Mutating a minibinder against ribonuclease VapC

The target was the ribonuclease VapC from Streptomyces: MKRHLFAVADTSVLLAVYNRKDHHHETSVHALSLVDRIVVSPMVLAELDYHLTRKISGRAAADALASMRAWAGTNRLTLASVGWPLLAEAERLMRRYADQDAIGITDAVNAALAWTLPQPVVLALDHHYRDVIAPRTATEQPLQVLPAPDRSR

The starting design was a minibinder of 65 residues: MKREEIEAELEKVREEARKKFADPKNARAARIAEELYEALMNSPDDDTDDFEFDFPFLLAFLLER

In silico complex, binder last:
Amino acid sequence: MKRHLFAVADTSVLLAVYNRKDHHHETSVHALSLVDRIVVSPMVLAELDYHLTRKISGRAAADALASMRAWAGTNRLTLASVGWPLLAEAERLMRRYADQDAIGITDAVNAALAWTLPQPVVLALDHHYRDVIAPRTATEQPLQVLPAPDRSR
Amino acid sequence: MKREEIEAELEKVREEARKKFADPKNARAARIAEELYEALMNSPDDDTDDFEFDFPFLLAFLLER
């Protein structure tokens, strides 16, 4: 299996990683194991907090955050900087798809971040990264999405 | 996974972390691993029919390949 130095981690994969009973747990854990350092946006942190707190508990959300802080401390996670230049790219992506397969700001930011990496790798379960979001120019690499889709999706 | 099985797996990962970070240059990383271990071990289990938090993986991912 090919290893990657960096990948942007979406909320969907991280939620699956935290829950051993998630249908996609094993494949998501495997996808993370292929990456030396995951890149996480502040929007992803906010979504994780929302979903874990609402579905499980505020304690589960705090435990997830503690693990991420620890992962950052051992260089397995980078908390991305999200400034206005990156957000302008995200806005362009959101406008590009707004009329049919609209994407949210979190997905747009993740895609824009991925295109700053040596290889544009995204860890995600959402179909948008593979099926909707296209390269911004003719020569830009498509997003490389892990884990690969399975038939149960 | 039963609570005691989770605890045993976490202890294995904890011991691996101690060995990896025994070098004094890694003291900060070793302290991070111990703090996370204690936080996870002191967190009440939120298990339901649809949810089981993967504490062993959270600790294991600290370990660089």

The site had a largely hydrophobic stretch, including target Val17, Tyr18, Val29, Leu32, Ala70 and Trp71, which met the binder's second and third helices. The long loop between those helices ran over more polar ground, around target Asn19, Arg20, Lys21, Arg59 and Asp63.

All structures here were computed, and all outcomes were predicted from them, not measured. Each candidate was made from the best design so far, called the template, and compared with it. Mutated residues always belonged to the binder.

The first candidate carried Leu36→Ile/Leu62→Val. Leu36, in the second helix, had rested on target Ala66, Ser67 and Ala70, and Leu62, in the third, on target Ala70, Trp71 and Thr74. The modelled interaction got much weaker, and no reliable pose emerged. Both replacements branch at the beta carbon, which may have suited these helices poorly.

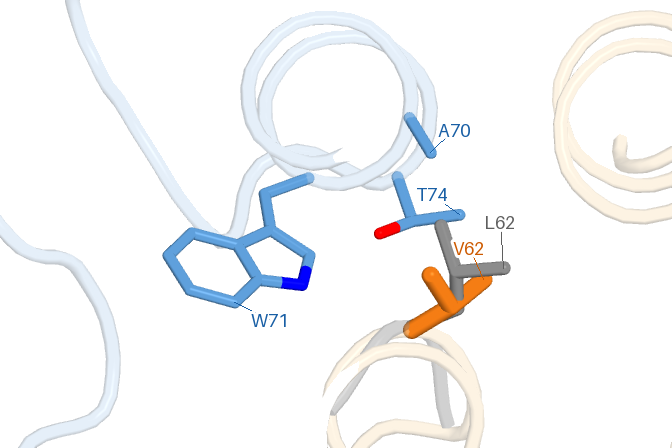
Leu62→Val beside target Ala70, Trp71 and Thr74, with the old side chain gray, the new one orange and target residues blue. The close-ups each come from a single predicted structure, whose polar contacts are dashed; some don't hold up in repeat predictions, and the text doesn't count them.

Phe61→Val changed a third-helix residue that had lain among target Leu32, Ile38, Trp71 and Arg76. It was predicted to be very harmful. The binder could not be placed with confidence, probably because valine was too short to fill the ring's space.

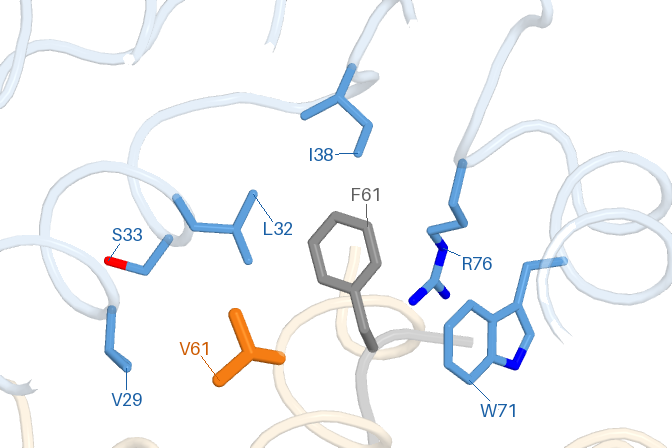
Phe61→Val among target Leu32, Ile38, Trp71 and Arg76.

In the loop, Asp46→Tyr/Phe53→Ile replaced an aspartate hydrogen-bonded to target Ser57 and a ring lying against target Tyr18, Ala60 and Asp63. The modelled interaction weakened, leaving no dependable pose. Lost aromatic packing was one possible cause, but this candidate could not separate the two mutations.

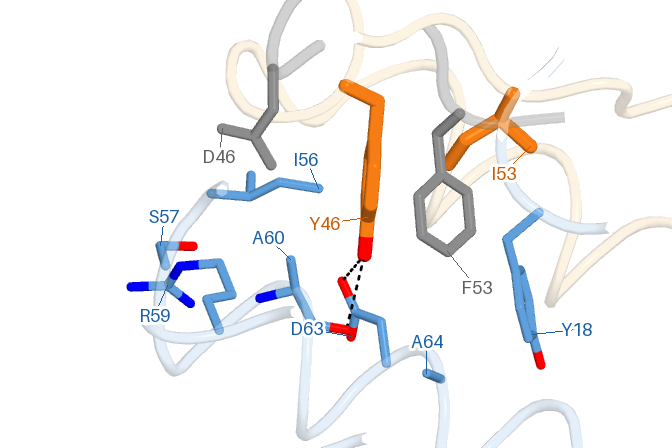
Asp46→Tyr/Phe53→Ile near target Tyr18, Ser57, Ala60 and Asp63.

Next came Pro44→Gln/Glu52→Thr. Pro44 had touched target Arg59, while Glu52 had formed a salt bridge with target Arg20 and backbone hydrogen bonds with target Asn19 and Arg20. The pair was predicted to be very harmful. The pose was uncertain, perhaps because the loop lost both a rigid residue and a charge pair.

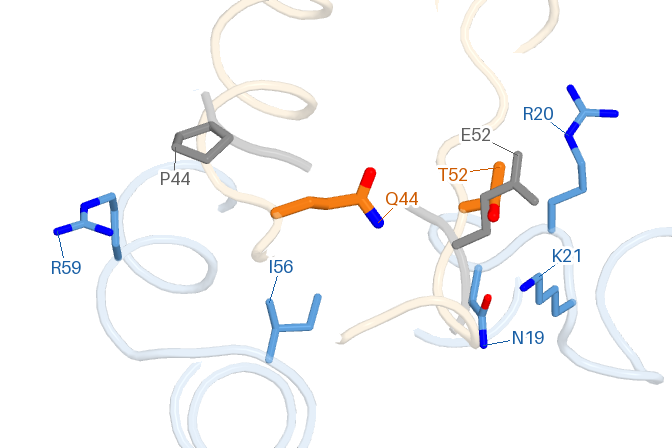
Pro44→Gln/Glu52→Thr with target Asn19, Arg20, Lys21 and Arg59.

Phe53→Tyr/Asp54→His added a hydroxyl to the ring beside target Tyr18 and replaced a hydrogen-bond partner of target His25. A much weaker modelled interaction followed, without a trustworthy pose. The hydroxyl may have lacked room, or histidine may have paired poorly with target His25.

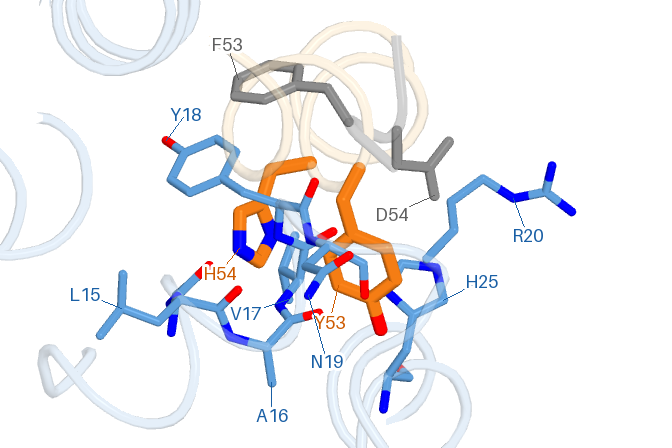
Phe53→Tyr/Asp54→His overlaid on the template's pose, near target Tyr18, Arg20 and His25.

Phe57→Leu/Leu62→Lys altered the third helix, where Phe57 had covered target Val17, Val29 and Leu32, and Leu62 had adjoined target Trp71. The modelled interaction became far weaker. No convincing complex formed, plausibly because a smaller side chain and a new charge matched this hydrophobic surface badly.

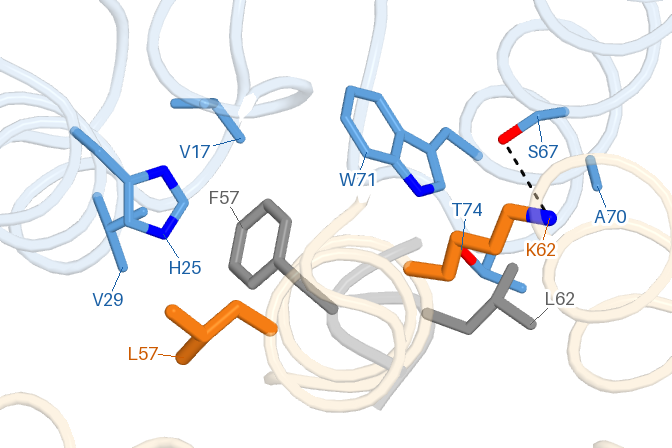
Phe57→Leu/Leu62→Lys with target Val17, Val29, Ala70, Trp71 and Thr74.

In Asp49→Glu/Phe53→Lys, the aspartate had only grazed target Lys21, whereas the ring had sat against target Tyr18 and Ala60. The combination was predicted to be very harmful, and its placement was unresolved. Exchanging a ring for a charge seemed a likelier cause than lengthening a peripheral acid.

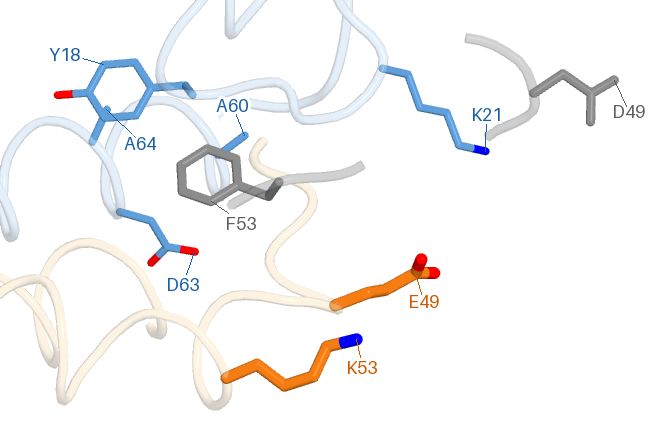
Asp49→Glu/Phe53→Lys overlaid on the template's pose, near target Tyr18, Lys21, Ala60 and Asp63.

Glu52→Ile changed only the residue that had paired with target Arg20 and leaned on target Lys21. The modelled interaction got much weaker, with no reliable pose. Isoleucine cannot form a salt bridge, and its branching may also have disturbed the nearby backbone hydrogen bonds.

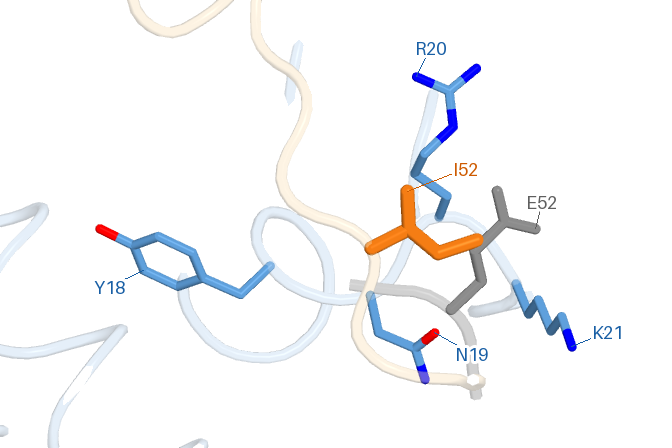
Glu52→Ile beside target Asn19, Arg20 and Lys21.

Asp50→Arg/Phe53→Val reversed the charge of a residue whose backbone had bonded to target Asn19, and shrank the side chain facing target Tyr18. This was predicted to be very harmful, and no pose was convincing. Valine probably left a gap, while target Arg20 and Lys21 may have repelled the arginine.

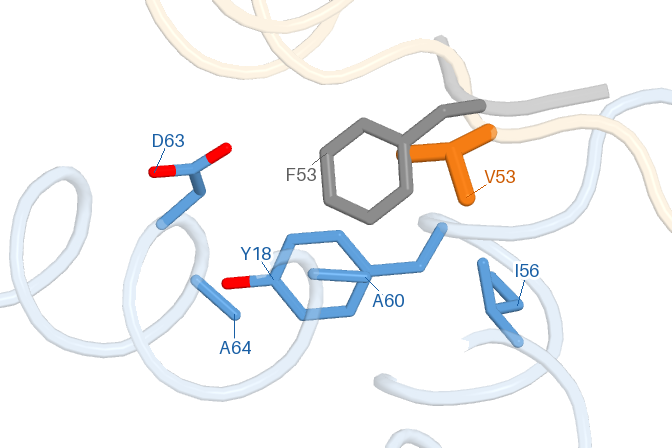
Phe53→Val with target Tyr18, Ala60 and Asp63.

Phe51→His placed a smaller, more polar ring where the loop had met target Asn19 and Ile56. The modelled interaction weakened sharply. New contacts could not be assigned, but the result suggested a need for a nonpolar ring here.

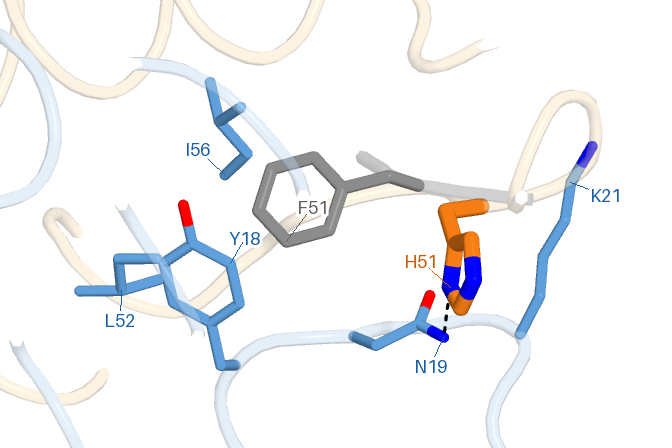
Phe51→His among target Tyr18, Asn19, Leu52 and Ile56.

Leu36→Val/Glu64→Lys shortened the side chain over target Ala66 and Ala70, and reversed a tail charge that had scarcely reached target Arg76. The pair was predicted to be harmful, and the pose was uncertain. Reduced packing or repulsion from the arginine could each have contributed.

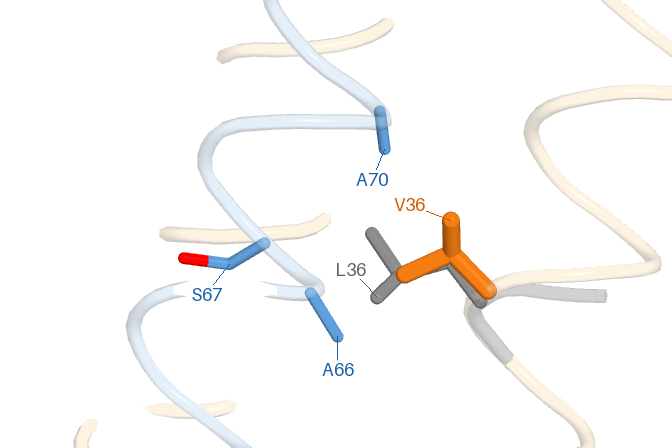
Leu36→Val facing target Ala66, Ser67 and Ala70.

Arg65→Pro changed the binder's terminal residue, which had lain against target Arg3 and hydrogen-bonded to the backbone of target Ser33. The modelled interaction got much stronger. Proline nestled against target Arg3, Asp36 and Arg76, and binder Met1 gained contact with target His30. Relief from repulsion between the two arginines, together with proline's compact fit, probably outweighed the lost hydrogen bond. This candidate became the template.

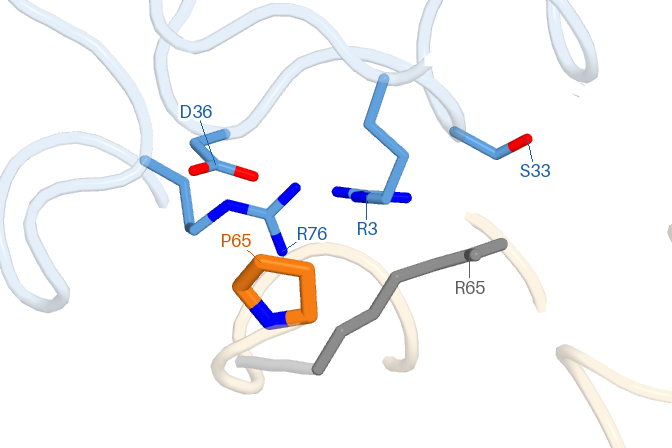
Arg65→Pro with target Arg3, Ser33, Asp36 and Arg76.

Leu63→Arg altered the end of the third helix, where the leucine's backbone had bonded to target Arg76. It was predicted to be harmful. The arginine lost that bond and only brushed target Arg76, possibly because like charges repelled. Elsewhere, binder Phe51 and Phe53 gained packing, while binder Met1 lost contacts and binder Arg3 lost a salt bridge to target Glu26.

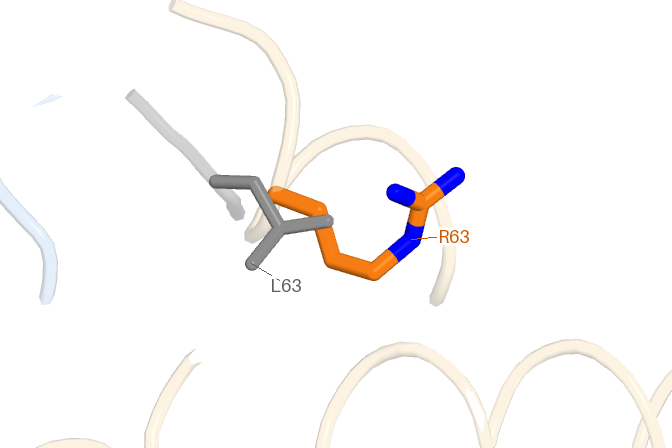
Leu63→Arg, with no target residue near enough to draw.

In Ile6→Lys/Leu40→Asn, the first-helix isoleucine had touched target Glu26 and His30, and the second-helix leucine had touched target Asp63. The modelled interaction became weaker. Neither new residue held a steady contact, although binder Met41 now reached target Asp63. Lost nonpolar packing at either position could have been responsible.

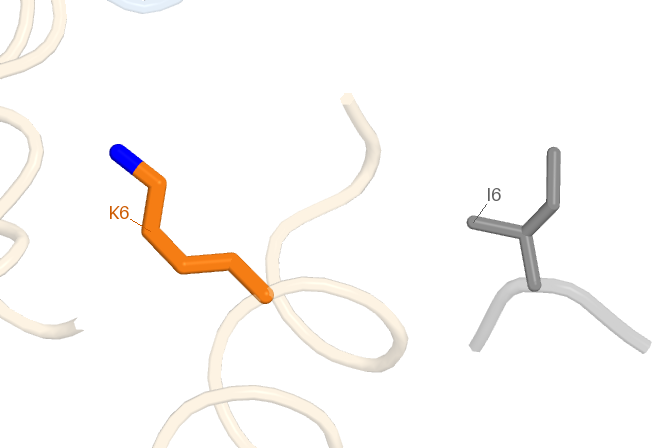
Ile6→Lys, with the template overlaid on the new pose and no target residue near enough to draw.

Ser43→Lys/Pro65→Trp replaced a loop serine, which had touched target Arg59 and hydrogen-bonded to target Asp63, and the proline beside target Arg3, Asp36 and Arg76. The modelled interaction got far weaker, with no credible pose. Lysine may have been repelled by target Arg59, or tryptophan may have been too bulky.

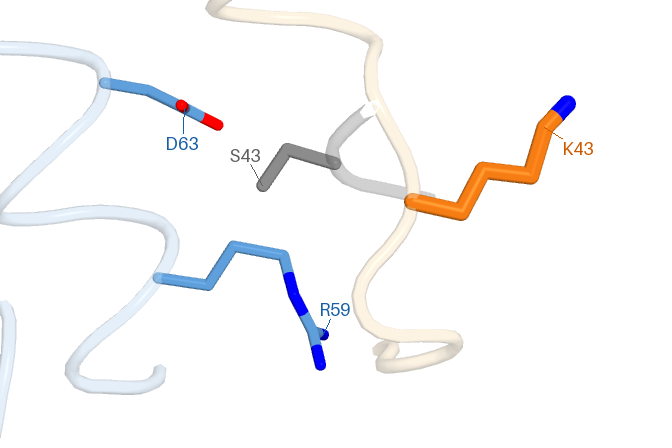
Ser43→Lys overlaid on the template's pose, near target Arg59 and Asp63.

Leu10→Tyr enlarged a first-helix residue that had rested on target Glu26, Val29 and His30. The mutation was predicted to be very harmful. Tyrosine found no stable contact, and binder Met1 and Arg3 lost contacts, though the loop gained some. The larger ring may not have fitted where leucine had.

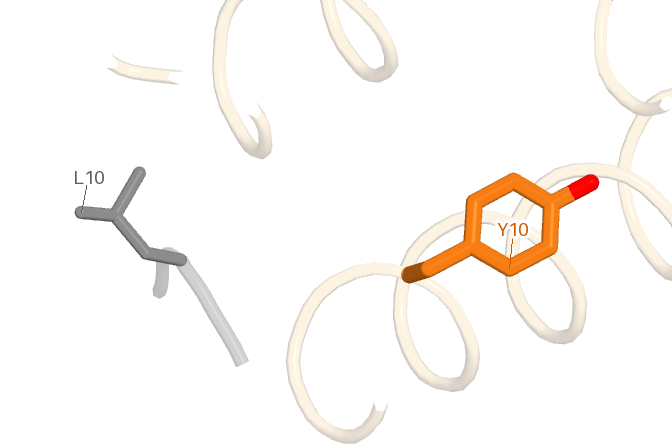
Leu10→Tyr, with the template overlaid on the new pose and no target residue near enough to draw.

Ala29→Lys/Ala39→Ile enlarged two second-helix alanines that had just reached target Thr74 and Asp63, respectively. The pair was predicted to be helpful. Lys29 rested against target Thr74, Ile39 skimmed target Asp63, Ala66 and Arg69, and binder Phe51 and Phe53 gained packing. Similar loop gains had accompanied Leu63→Arg, so the contacts did not fully explain the outcome. Both mutations entered the template.

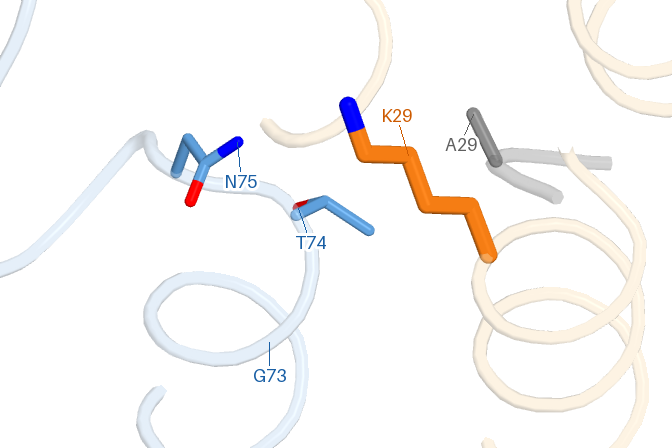
Ala29→Lys beside target Gly73, Thr74 and Asn75.

Leu40→Phe/Asp46→Tyr changed a second-helix leucine that had no lasting target contact in this template, and the loop aspartate that had touched target Ile56 and bonded to target Ser57. The modelled interaction got stronger. Phe40 only grazed target Asp63 and Ser67. Tyr46 lay across target Ile56, Arg59, Ala60 and Asp63, hydrogen-bonding to that aspartate and to the arginine's backbone. Such packing and bonding plausibly helped, though neither mutation was tested alone; the earlier loss with Tyr46 may have come from its partner, Phe53→Ile. Both mutations were kept.

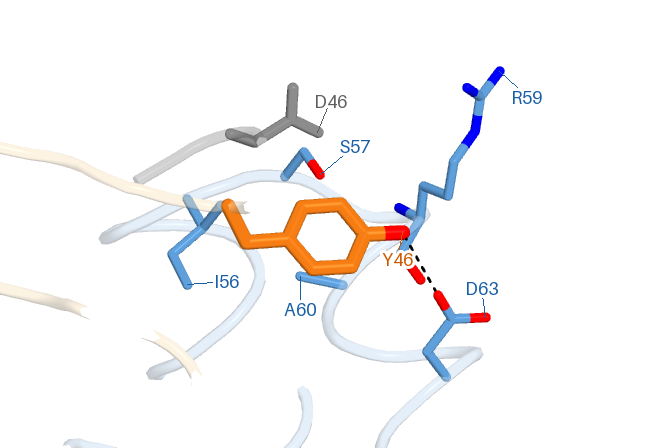
Asp46→Tyr with target Ile56, Ser57, Arg59, Ala60 and Asp63.

Phe51→Tyr/Asp54→Asn added a hydroxyl to the ring among target Tyr18, Leu52, Lys55 and Ile56, and neutralized the acid beside target Arg20 and His25. It was predicted to be very harmful, and the pose was unresolved. A buried hydroxyl or the lost negative charge could have been the cause.

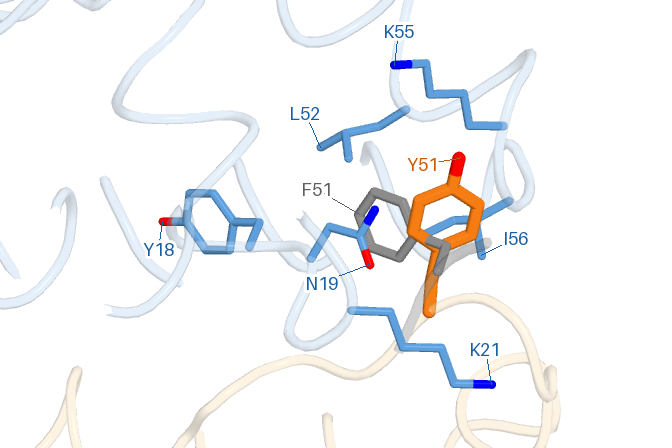
Phe51→Tyr among target Tyr18, Asn19, Leu52, Lys55 and Ile56.

The best design overall carried Ala29→Lys/Ala39→Ile/Leu40→Phe/Asp46→Tyr/Arg65→Pro, with a confidently placed interface and a far stronger modelled interaction than the start. Its sequence was: MKREEIEAELEKVREEARKKFADPKNARKARIAEELYEIFMNSPDYDTDDFEFDFPFLLAFLLEP

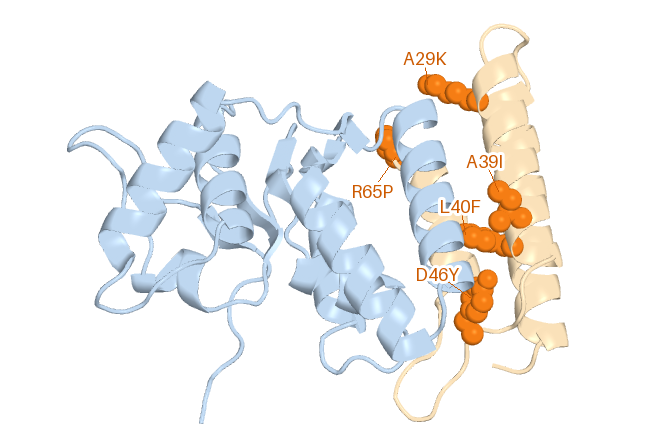
The final complex, with the target pale blue, the binder pale orange and the side chains that differ from the start as orange spheres.

The predictions favored a binder that covered this target's hydrophobic surface with phenylalanines at positions 51, 53, 57 and 61, supported by Ile32 and leucines at 36, 58 and 62. Single mutations backed this at 51 and 61; elsewhere the evidence came from paired mutations or contacts alone. In the loop they favored acids at 52 and 54, facing target Arg20 and His25, and a tyrosine at 46 that could both pack and bond to target Asp63. At 65 they preferred a compact, uncharged proline. They argued against smaller or more polar replacements for the phenylalanines, beta-branched residues at 36 and 62, tyrosine at 10, and positive charge in the binder's tail near target Arg3 and Arg76.